The site on this Synergistales ferritin family protein mixes two kinds of chemistry. Its helices expose aromatic and aliphatic side chains, which favor burial, among arginines and glutamates, which need water or polar partners. How can a small helical binder cover the first kind without stranding the second?

Target sequence: MKMTTFDMKSALKLAIHSEIEASEFYRTWAANTDKHHLAEELNKIADWETCHRDSLMTYYTELYGEKFERDPNLVVDPALKVQADEFKNSYSLLRIASAVFISEMRAAELYGKMAEQTDGAARKMFLELKEMEEGHMGTARKNYEEMREHIQGFHAF

Starting binder: KLSKEEKKRLIGELKFEFMMVQDQLEEAIDVGFNERDSDKAERIVDSASSDFEEIVRRLKRILAA

In silico complex, binder last:
């Protein structure tokens, strides 16, 4: 049944692009904040996304025997394309943080779909990746709530 | 089939996710009326709408499971 067959190669390419975009976004944010502690945290998150990227690229090569090549016309999460000056505004920062959370939610859902279409070791890998993204969602939520609390002191209604 | 505890957790997650959309809409109102920047306000509303659609899509998948 063609309609029930998931295109694993396309899904894996999408996942790798997503991890690349996320890593680039976090590096850009780290470079555009004057808060040293925040820059360190953002670079740490970018390192995590790079690890996910590398794991997926290794798997891609194992499955297809070819080098992954980034498609410059594929943009998975346009909301992460943020202008540098937006990192300086409190409300822009909160909107940026929400884009991060949504990106992680999309990643978790994609890994879940990939897991549904696989079994054995591949299924286990995708379920583990999904759990890691869900953990990142929890961390992102906590950081969002803390940031929101600080901003509300500046935005009395 | 989800347990009572899993359903409660998902409701909490959804409440947080909709709070993010509400925050964006509140920002858009402030930008549009207080800063008088209608172009920026519209971009924020568009972003909020996109986020809302993603959250609803996730909810539909959860309910279909």
């Amino acid at each position: 049944m063609k309609m029930t067959t998931f295109d694993m190669k396309s899904a894996l390419k999408l996942a790798i692009h997503s991890e690349i975009e996320a890593s680039e976004f976090y590096r850009t944010w780290a470079a555009n904040t004057d808060k040293h502690h925040l820059a360190e945290e953002l670079n740490k998150i970018a390192d995590w996304e790079t690890c996910h990227r590398d794991s997926l690229m290794t798997y891609y090569t194992e499955l297809y025997g070819e080098k992954f090549e980034r498609d410059p016309n594929l943009v998975v999460d346009p909301a992460l394309k943020v202008q540098a000056d937006e990192f300086k505004n409190s409300y822009s920062l909160l909107r940026i943080a929400s884009a991060v959370f949504i990106s992680e939610m999309r990643a978790a859902e994609l890994y879940g779909k990939m897991a549904e279409q696989t079994d054995g070791a591949a299924r286990k890998m995708f379920l583990e990746l999904k759990e890691m993204e869900e953990g990142h969602m929890g961390t992102a939520r906590k950081n969002y709530e803390e940031m929101r609390e600080h901003i509300q002191g500046f935005h009395a209604f | 089939k989800l347990s009572k505890e899993e359903k409660k957790r998902l409701i909490g997650e959804l409440k947080f996710e909709f709070m993010m959309v509400q925050d964006q809409l509140e920002e858009a109102i402030d930008v549009g009326f207080n800063e008088r920047d209608s172009d920026k306000a519209e971009r924020i509303v568009d972003s909020a709408s996109s986020d809302f659609e993603e959250i609803v899509r996730r909810l539909k998948r959860i309910l279909a499971a």

All structures and verdicts on binding here come from computed predictions, with nothing measured. The binder has 65 residues, so any higher residue number belongs to the target. Its first helix starts out against target Phe101, Tyr144 and Arg148, and its second against Ile102, Met105 and Arg106. Each round makes swaps in the reference, the best design so far.

## Round 1

What does E17M + M19Q + E27Q do on the first helix?

Prediction: The modelled interface holds level, and the reference stays. Binder Met17 extends the old glutamate's Phe101 contact to Ile102 and Met105. However, position 19 loses Tyr144 and position 27 loses its salt bridge with Arg95, so gains and losses may cancel.

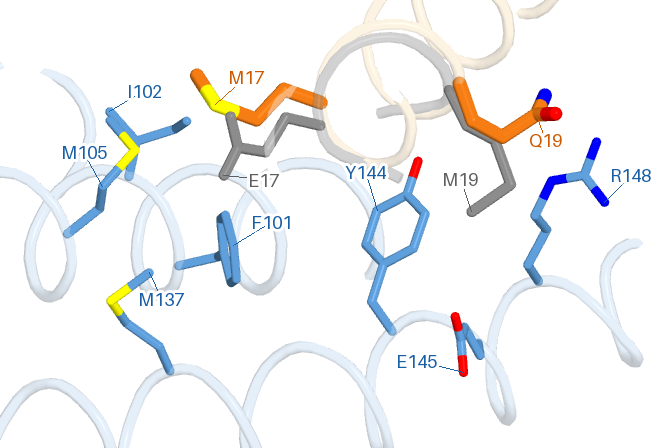
E17M and M19Q near target Phe101, Ile102, Met105, Tyr144 and Arg148, with old side chains gray, new ones orange and target residues blue. Each close-up shows one of several predicted models, with close polar atoms joined by dashes; the text follows the consensus of the predictions, so the two can differ.

## Round 2

How does F16L + K40E fare, with one swap on each helix?

Prediction: The modelled interface deteriorates sharply, and the swaps are dropped. No reliable binding arrangement emerges. Binder Phe16 lies against Phe101, Arg141, Tyr144 and Glu145 in the reference, while Lys40 has no steady partner, making the lost ring the likelier cause.

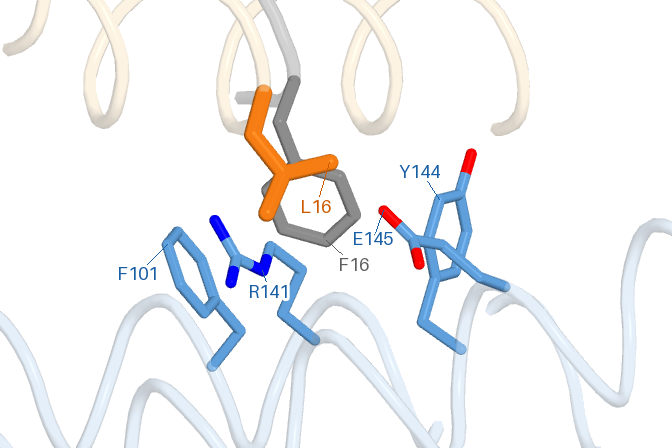
F16L with target Phe101, Arg141, Tyr144 and Glu145.

## Round 3

What comes of E17M + E53R + R58K?

Prediction: The design is superior by the score and becomes the reference. Binder Met17 again reaches Phe101, Ile102 and Met105, a nonpolar patch that plausibly suits it more than a charged glutamate. Arg53 has no steady target contact, and Lys58 keeps Met105 but loses Glu109. No swap's share is isolated.

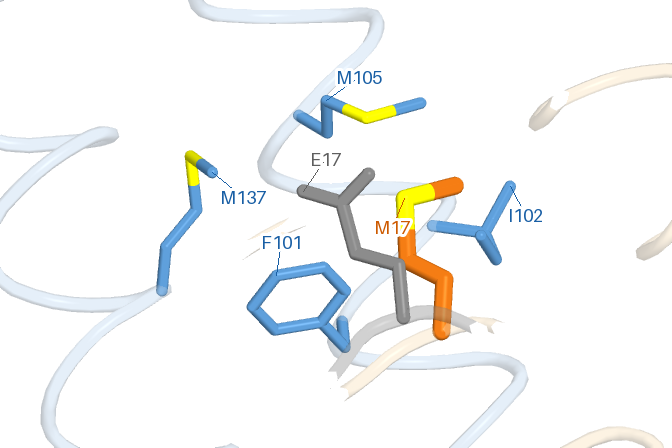
E17M with target Phe101, Ile102, Met105 and Met137.

## Round 4

Where does F16L + Q24L + E27Q lead?

Prediction: The result is inferior by the score and is set aside. Binder Leu16 misses Glu145, and Leu24 trades a hydrogen bond to Ser98 for contact with Arg95. Gln27 bonds to the Tyr91 backbone but forfeits the Arg95 salt bridge. Any of these losses could matter.

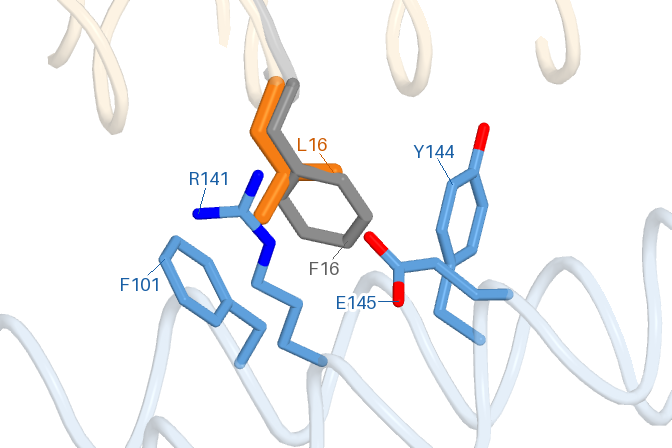
F16L beside target Phe101, Arg141, Tyr144 and Glu145.

## Round 5

What happens with F16E + E27K + D51S?

Prediction: The modelled interface deteriorates severely, leaving the reference in place. The binder finds no dependable placement. Glu16 would put a charge among the target's aromatic rings, and Lys27 would face the like charge of Arg95, both plausible liabilities.

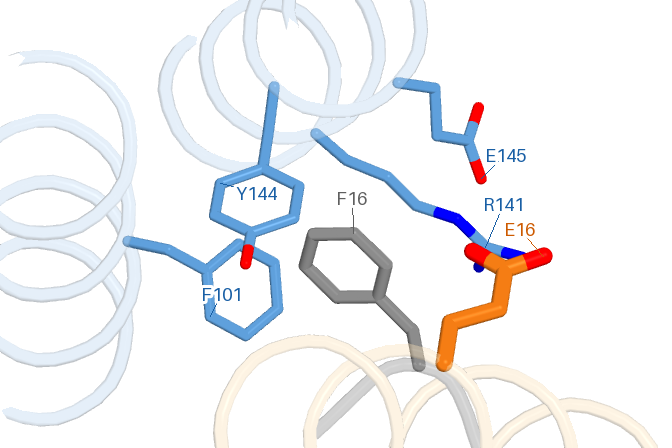
F16E laid onto the earlier pose, with target Phe101, Arg141, Tyr144 and Glu145.

## Round 6

How does F16L + K40E behave on the present reference?

Prediction: This version is inferior by the score and is not kept. Binder Glu40 forms a salt bridge with Arg95, although it sits near the similarly charged Glu86. Leu16 covers less than the ring does, and Met17 slips off Phe101, suggesting looser central packing.

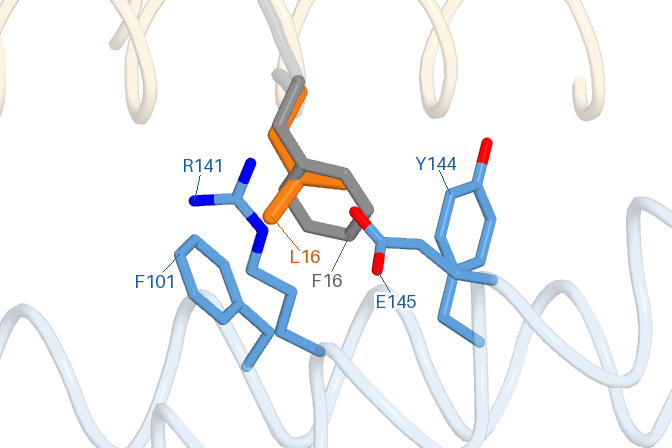
F16L among target Phe101, Arg141, Tyr144 and Glu145.

## Round 7

And if the pair is M19Q + K40E?

Prediction: The modelled interface is essentially unchanged, so the reference stands. Binder Glu40 pairs with Arg95, while Gln19 keeps Arg148 and gives up Tyr144. Since Glu40 is tolerated here, Leu16 looks the more probable burden in round 6.

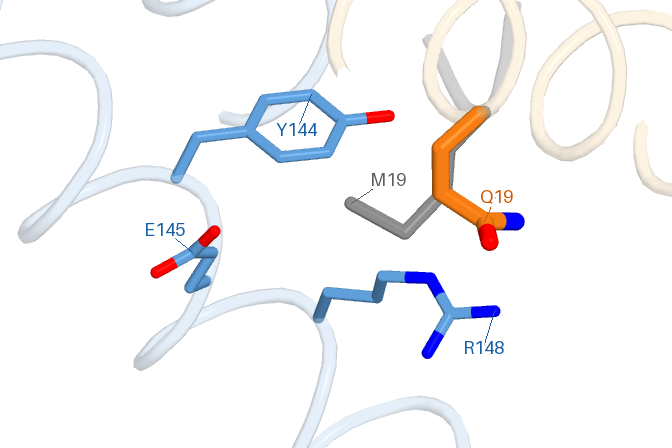
M19Q with target Tyr144, Glu145 and Arg148.

## Round 8

What follows from M17D + M20P + E27K, all on the first helix?

Prediction: The modelled interface deteriorates, and nothing carries forward. The binder sits differently, with none of the three positions in steady contact. The swaps remove both methionines from Phe101 and Ile102 and undo the Arg95 salt bridge. Proline, lacking a backbone NH, may also disturb the helix.

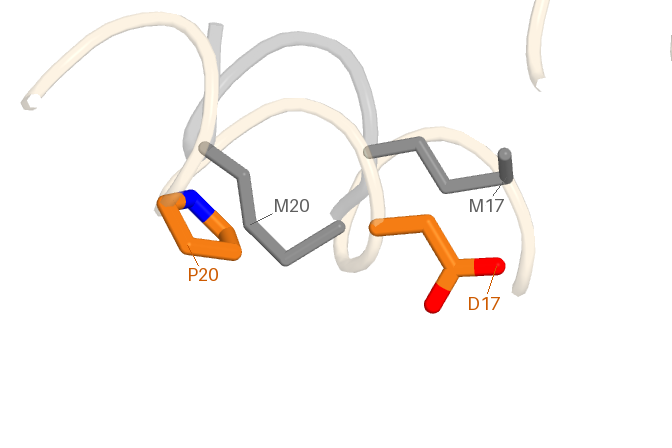
M20P and M17D, with the old binder laid onto the new pose and no target residue close enough to draw.

## Round 9

What does M19Q + D51I bring?

Prediction: The modelled interface improves, and both swaps enter the reference. Binder Gln19 hydrogen-bonds to Arg148, and Ile51 replaces a carboxylate against target Ile102. Matching two hydrocarbon side chains is the likelier benefit, since earlier variants with Gln19 only hold level, though the new bond may contribute.

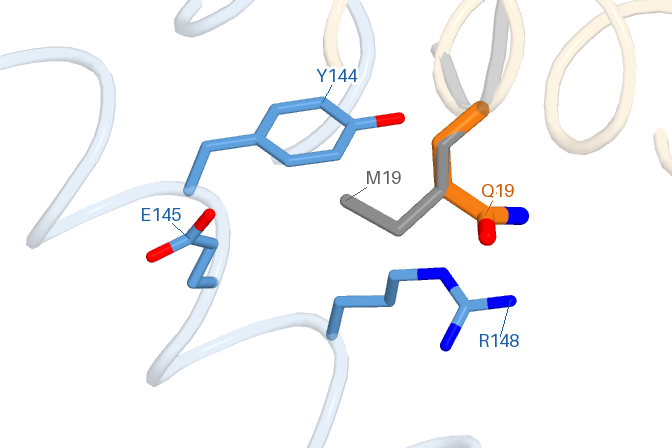
M19Q beside target Tyr144, Glu145 and Arg148.

## Round 10

How does the first helix respond to E13K + F16A?

Prediction: The design is far inferior by the score and is discarded. The prediction settles on no convincing pose. Alanine's methyl group probably leaves the space by Phe101 and Tyr144 unfilled, while binder Lys13 would bring positive charge toward Arg141.

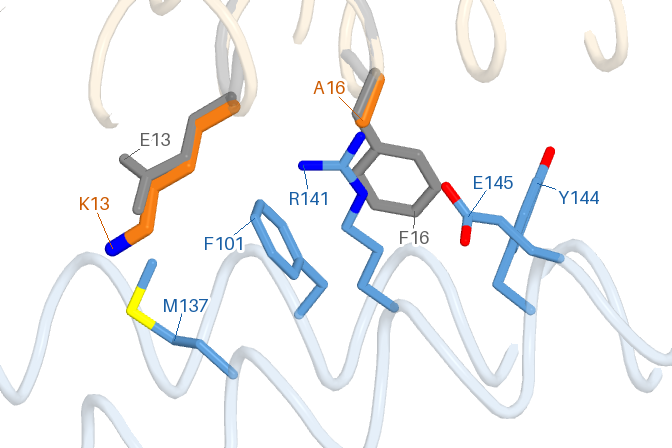
F16A and E13K laid onto the earlier pose, with target Phe101, Met137, Arg141 and Tyr144.

## Round 11

What about E13N + F16L + K58R?

Prediction: Superior by the score, this becomes the reference. Binder Asn13 rests on Phe101 and hydrogen-bonds to Arg141, both of which Glu13 only grazes. Arg58 adds a salt bridge with Glu109. Leu16 makes the same contacts as in rounds 4 and 6, so the accompanying swaps may be compensating for it.

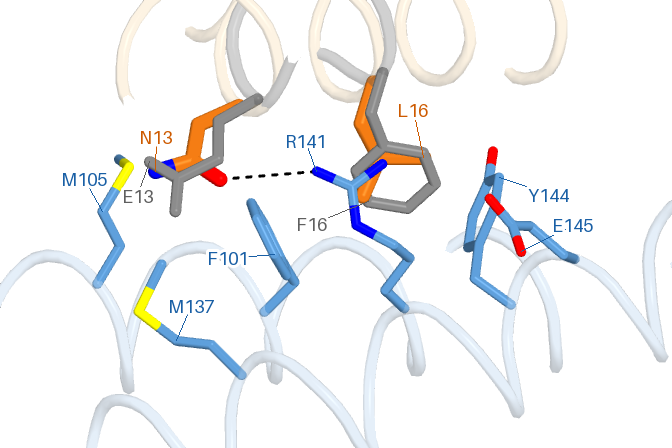
F16L and E13N with target Phe101, Met105, Arg141 and Tyr144.

## Round 12

What is the effect of Q19G + D23Y + Q24K?

Prediction: The modelled interface deteriorates greatly, and the reference remains. No trustworthy pose is found. Tyrosine cannot reproduce binder Asp23's salt bridge with Arg148 and may upset its hydrogen bond to Tyr144. Glycine also tends to loosen helices, and Lys24 would approach the positive Arg95.

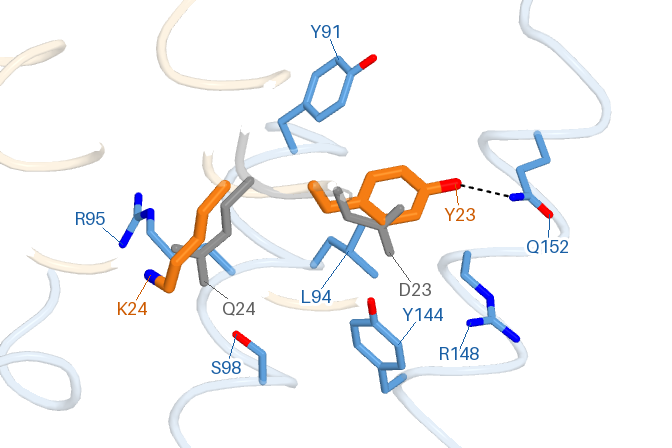
D23Y and Q24K with target Leu94, Arg95, Ser98, Tyr144 and Arg148.

## Round 13

How does G12A + D23A + R58Y turn out?

Prediction: It is much inferior by the score and goes no further. Binder Ala12 preserves the backbone hydrogen bond to Arg141, but Ala23 scarcely reaches Tyr144 or Arg148. Tyr58 retains Met105 without the Glu109 salt bridge, which Arg57 takes up. That makes the missing Asp23 the leading suspect.

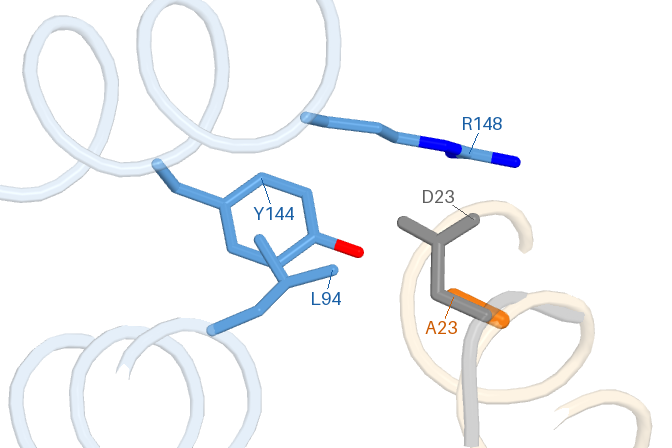
D23A with target Leu94, Tyr144 and Arg148.

## Round 14

What does L16I + I44N do across the two helices?

Prediction: The modelled interface deteriorates heavily, and neither swap stays. Binder Ile16 touches the same residues as leucine, so its contacts offer no explanation. Asn44 loses isoleucine's hold on Arg95, and the Gln24–Ser98 and Glu27–Arg95 links vanish too. Arginine's long stem may favor a nonpolar neighbor.

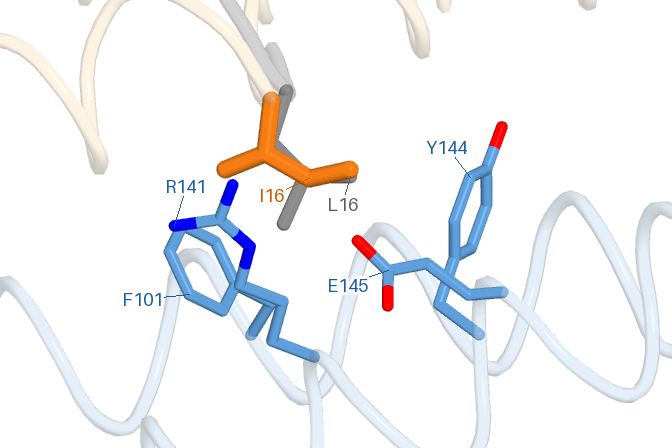
L16I with target Phe101, Arg141, Tyr144 and Glu145.

## Round 15

What results from Q24L + K40E?

Prediction: The modelled interface improves, giving a new reference. Binder Leu24 gives up the Ser98 bond and nestles against Leu94 and Arg95. Glu40 turns a like-charge encounter with Arg95 into a salt bridge and hydrogen-bonds to Ser92, despite nearby Glu86. Glu27 releases Arg95 and Tyr91, while Val31, Glu35 and Asp37 engage Tyr91. Both swaps appear earlier without gain, so context evidently matters.

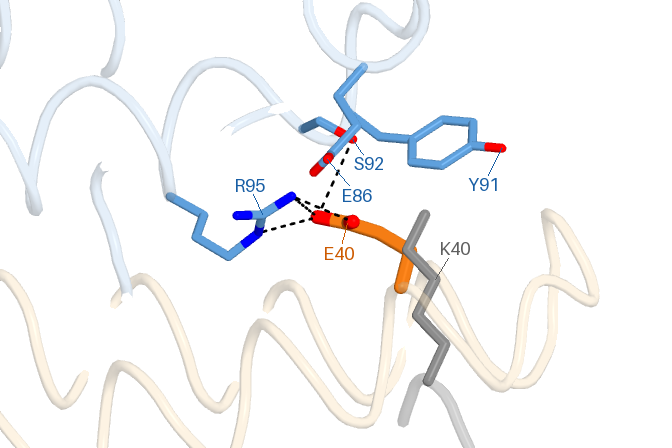
K40E with target Glu86, Tyr91, Ser92 and Arg95.

## Round 16

How does L16F + M20V + E40K compare?

Prediction: By the score it is far inferior, so the reference holds. Binder Phe16 regains Tyr144, but the shorter Val20 no longer reaches Phe101. Lys40 loses the glutamate's contacts with Tyr91, Ser92 and Arg95, and the Asn13–Arg141 bond disappears. The cost may be spread along the interface.

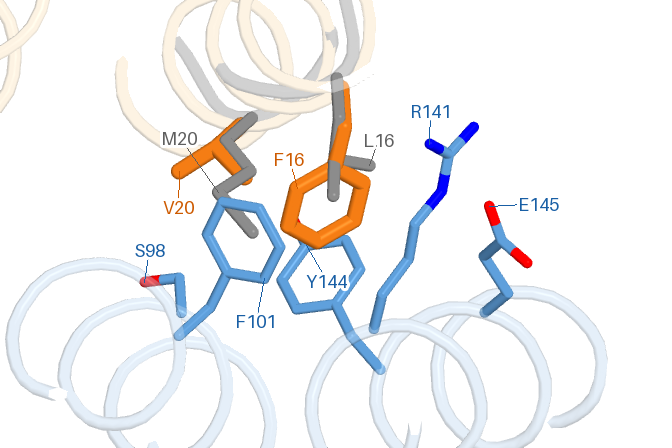
L16F and M20V with target Ser98, Phe101, Arg141 and Tyr144.

## Round 17

What comes of L24F + D37V + E40V, which includes a loop position?

Prediction: The modelled interface deteriorates markedly, and the swaps are abandoned. Binder Phe24 adds contact with Ser98, but neither valine holds the target. The bonds these positions make to Tyr91, Ser92 and Arg95 are gone, suggesting that this end needs polar partners.

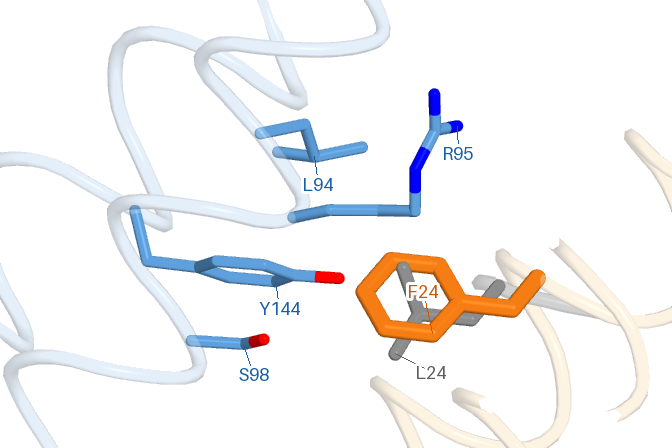
L24F with target Leu94, Arg95, Ser98 and Tyr144.

## Round 18

What happens when Q19Y + M20F places two rings side by side?

Prediction: The variant is greatly inferior by the score and is left behind. Binder Tyr19 trades Arg148 for Tyr144, and Phe20 adds Ile102. Yet the Asn13–Arg141 and Asp37–Tyr91 hydrogen bonds break at opposite ends, as though the rigid bulk shifts the binder's seating.

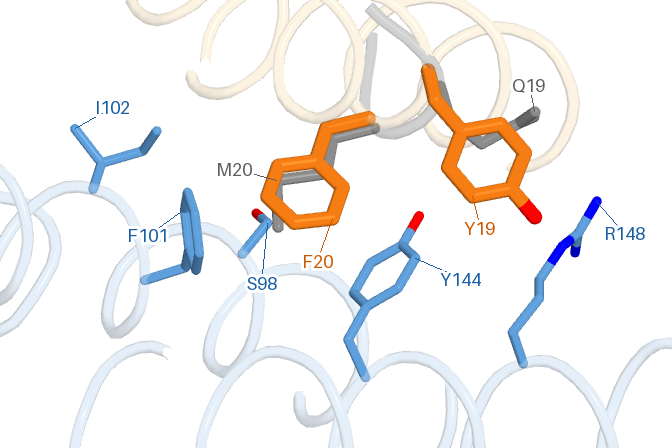
M20F and Q19Y with target Ser98, Phe101, Ile102, Tyr144 and Arg148.

## Round 19

Where does E35R + I51V leave the design?

Prediction: The modelled interface deteriorates, and the reference is retained. Binder Arg35 still touches Tyr91, and Val51 still touches Ile102. Salt bridges appear elsewhere while the Asn13–Arg141 bond is lost. Valine may fill the space less well, but the contacts do not settle the cause.

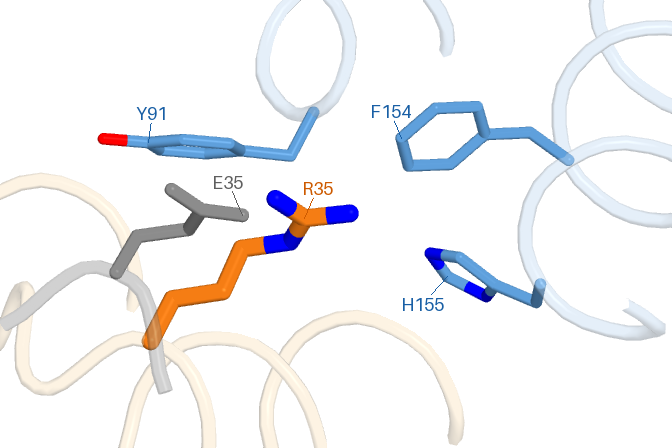
E35R with target Tyr91, Phe154 and His155.

## What this target asks of a binder

The best design is the round 15 reference, far superior to the start by the score and with a confidently predicted interface. It carries E13N + F16L + E17M + M19Q + Q24L + K40E + D51I + E53R.

Final binder: KLSKEEKKRLIGNLKLMFQMVQDLLEEAIDVGFNERDSDEAERIVDSASSIFREIVRRLKRILAA

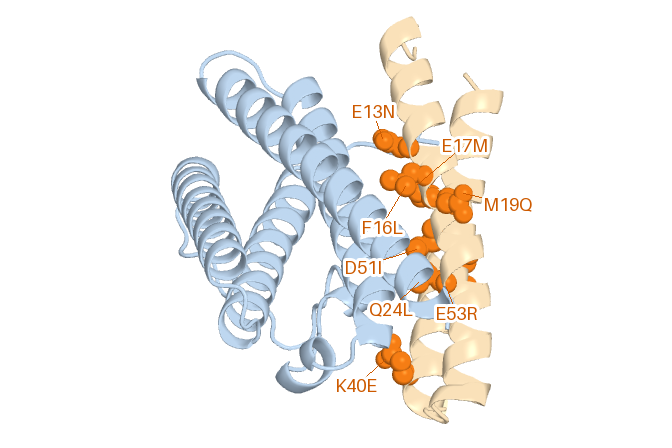
The final complex, with the target pale blue, the binder pale orange and side chains that differ from the start as orange spheres.

The predictions favor a nonpolar center, with binder Met20 against Phe101 and Tyr144, Met17 against Ile102 and Met105, and Ile51 against Ile102. Position 16 wants a substantial hydrophobic side chain by Phe101, either phenylalanine or, in suitable company, leucine. Leu24 and Ile44 lie along the target's Arg95.

Around that center, they favor matched polar partners: binder Asp23 for Tyr144 and Arg148, Asn13 for Arg141, Asp37 for Tyr91, Glu40 for Ser92 and Arg95, Glu54 for Arg106, and Arg58 for Glu109.

They disfavor designs with a tiny or charged residue at 16, with proline, valine or phenylalanine at 20, or with Asp23 or the Asp37 and Glu40 pair removed. Because every swap comes with others, these preferences are inferences from combinations, and each is best judged by what it does to the whole interface.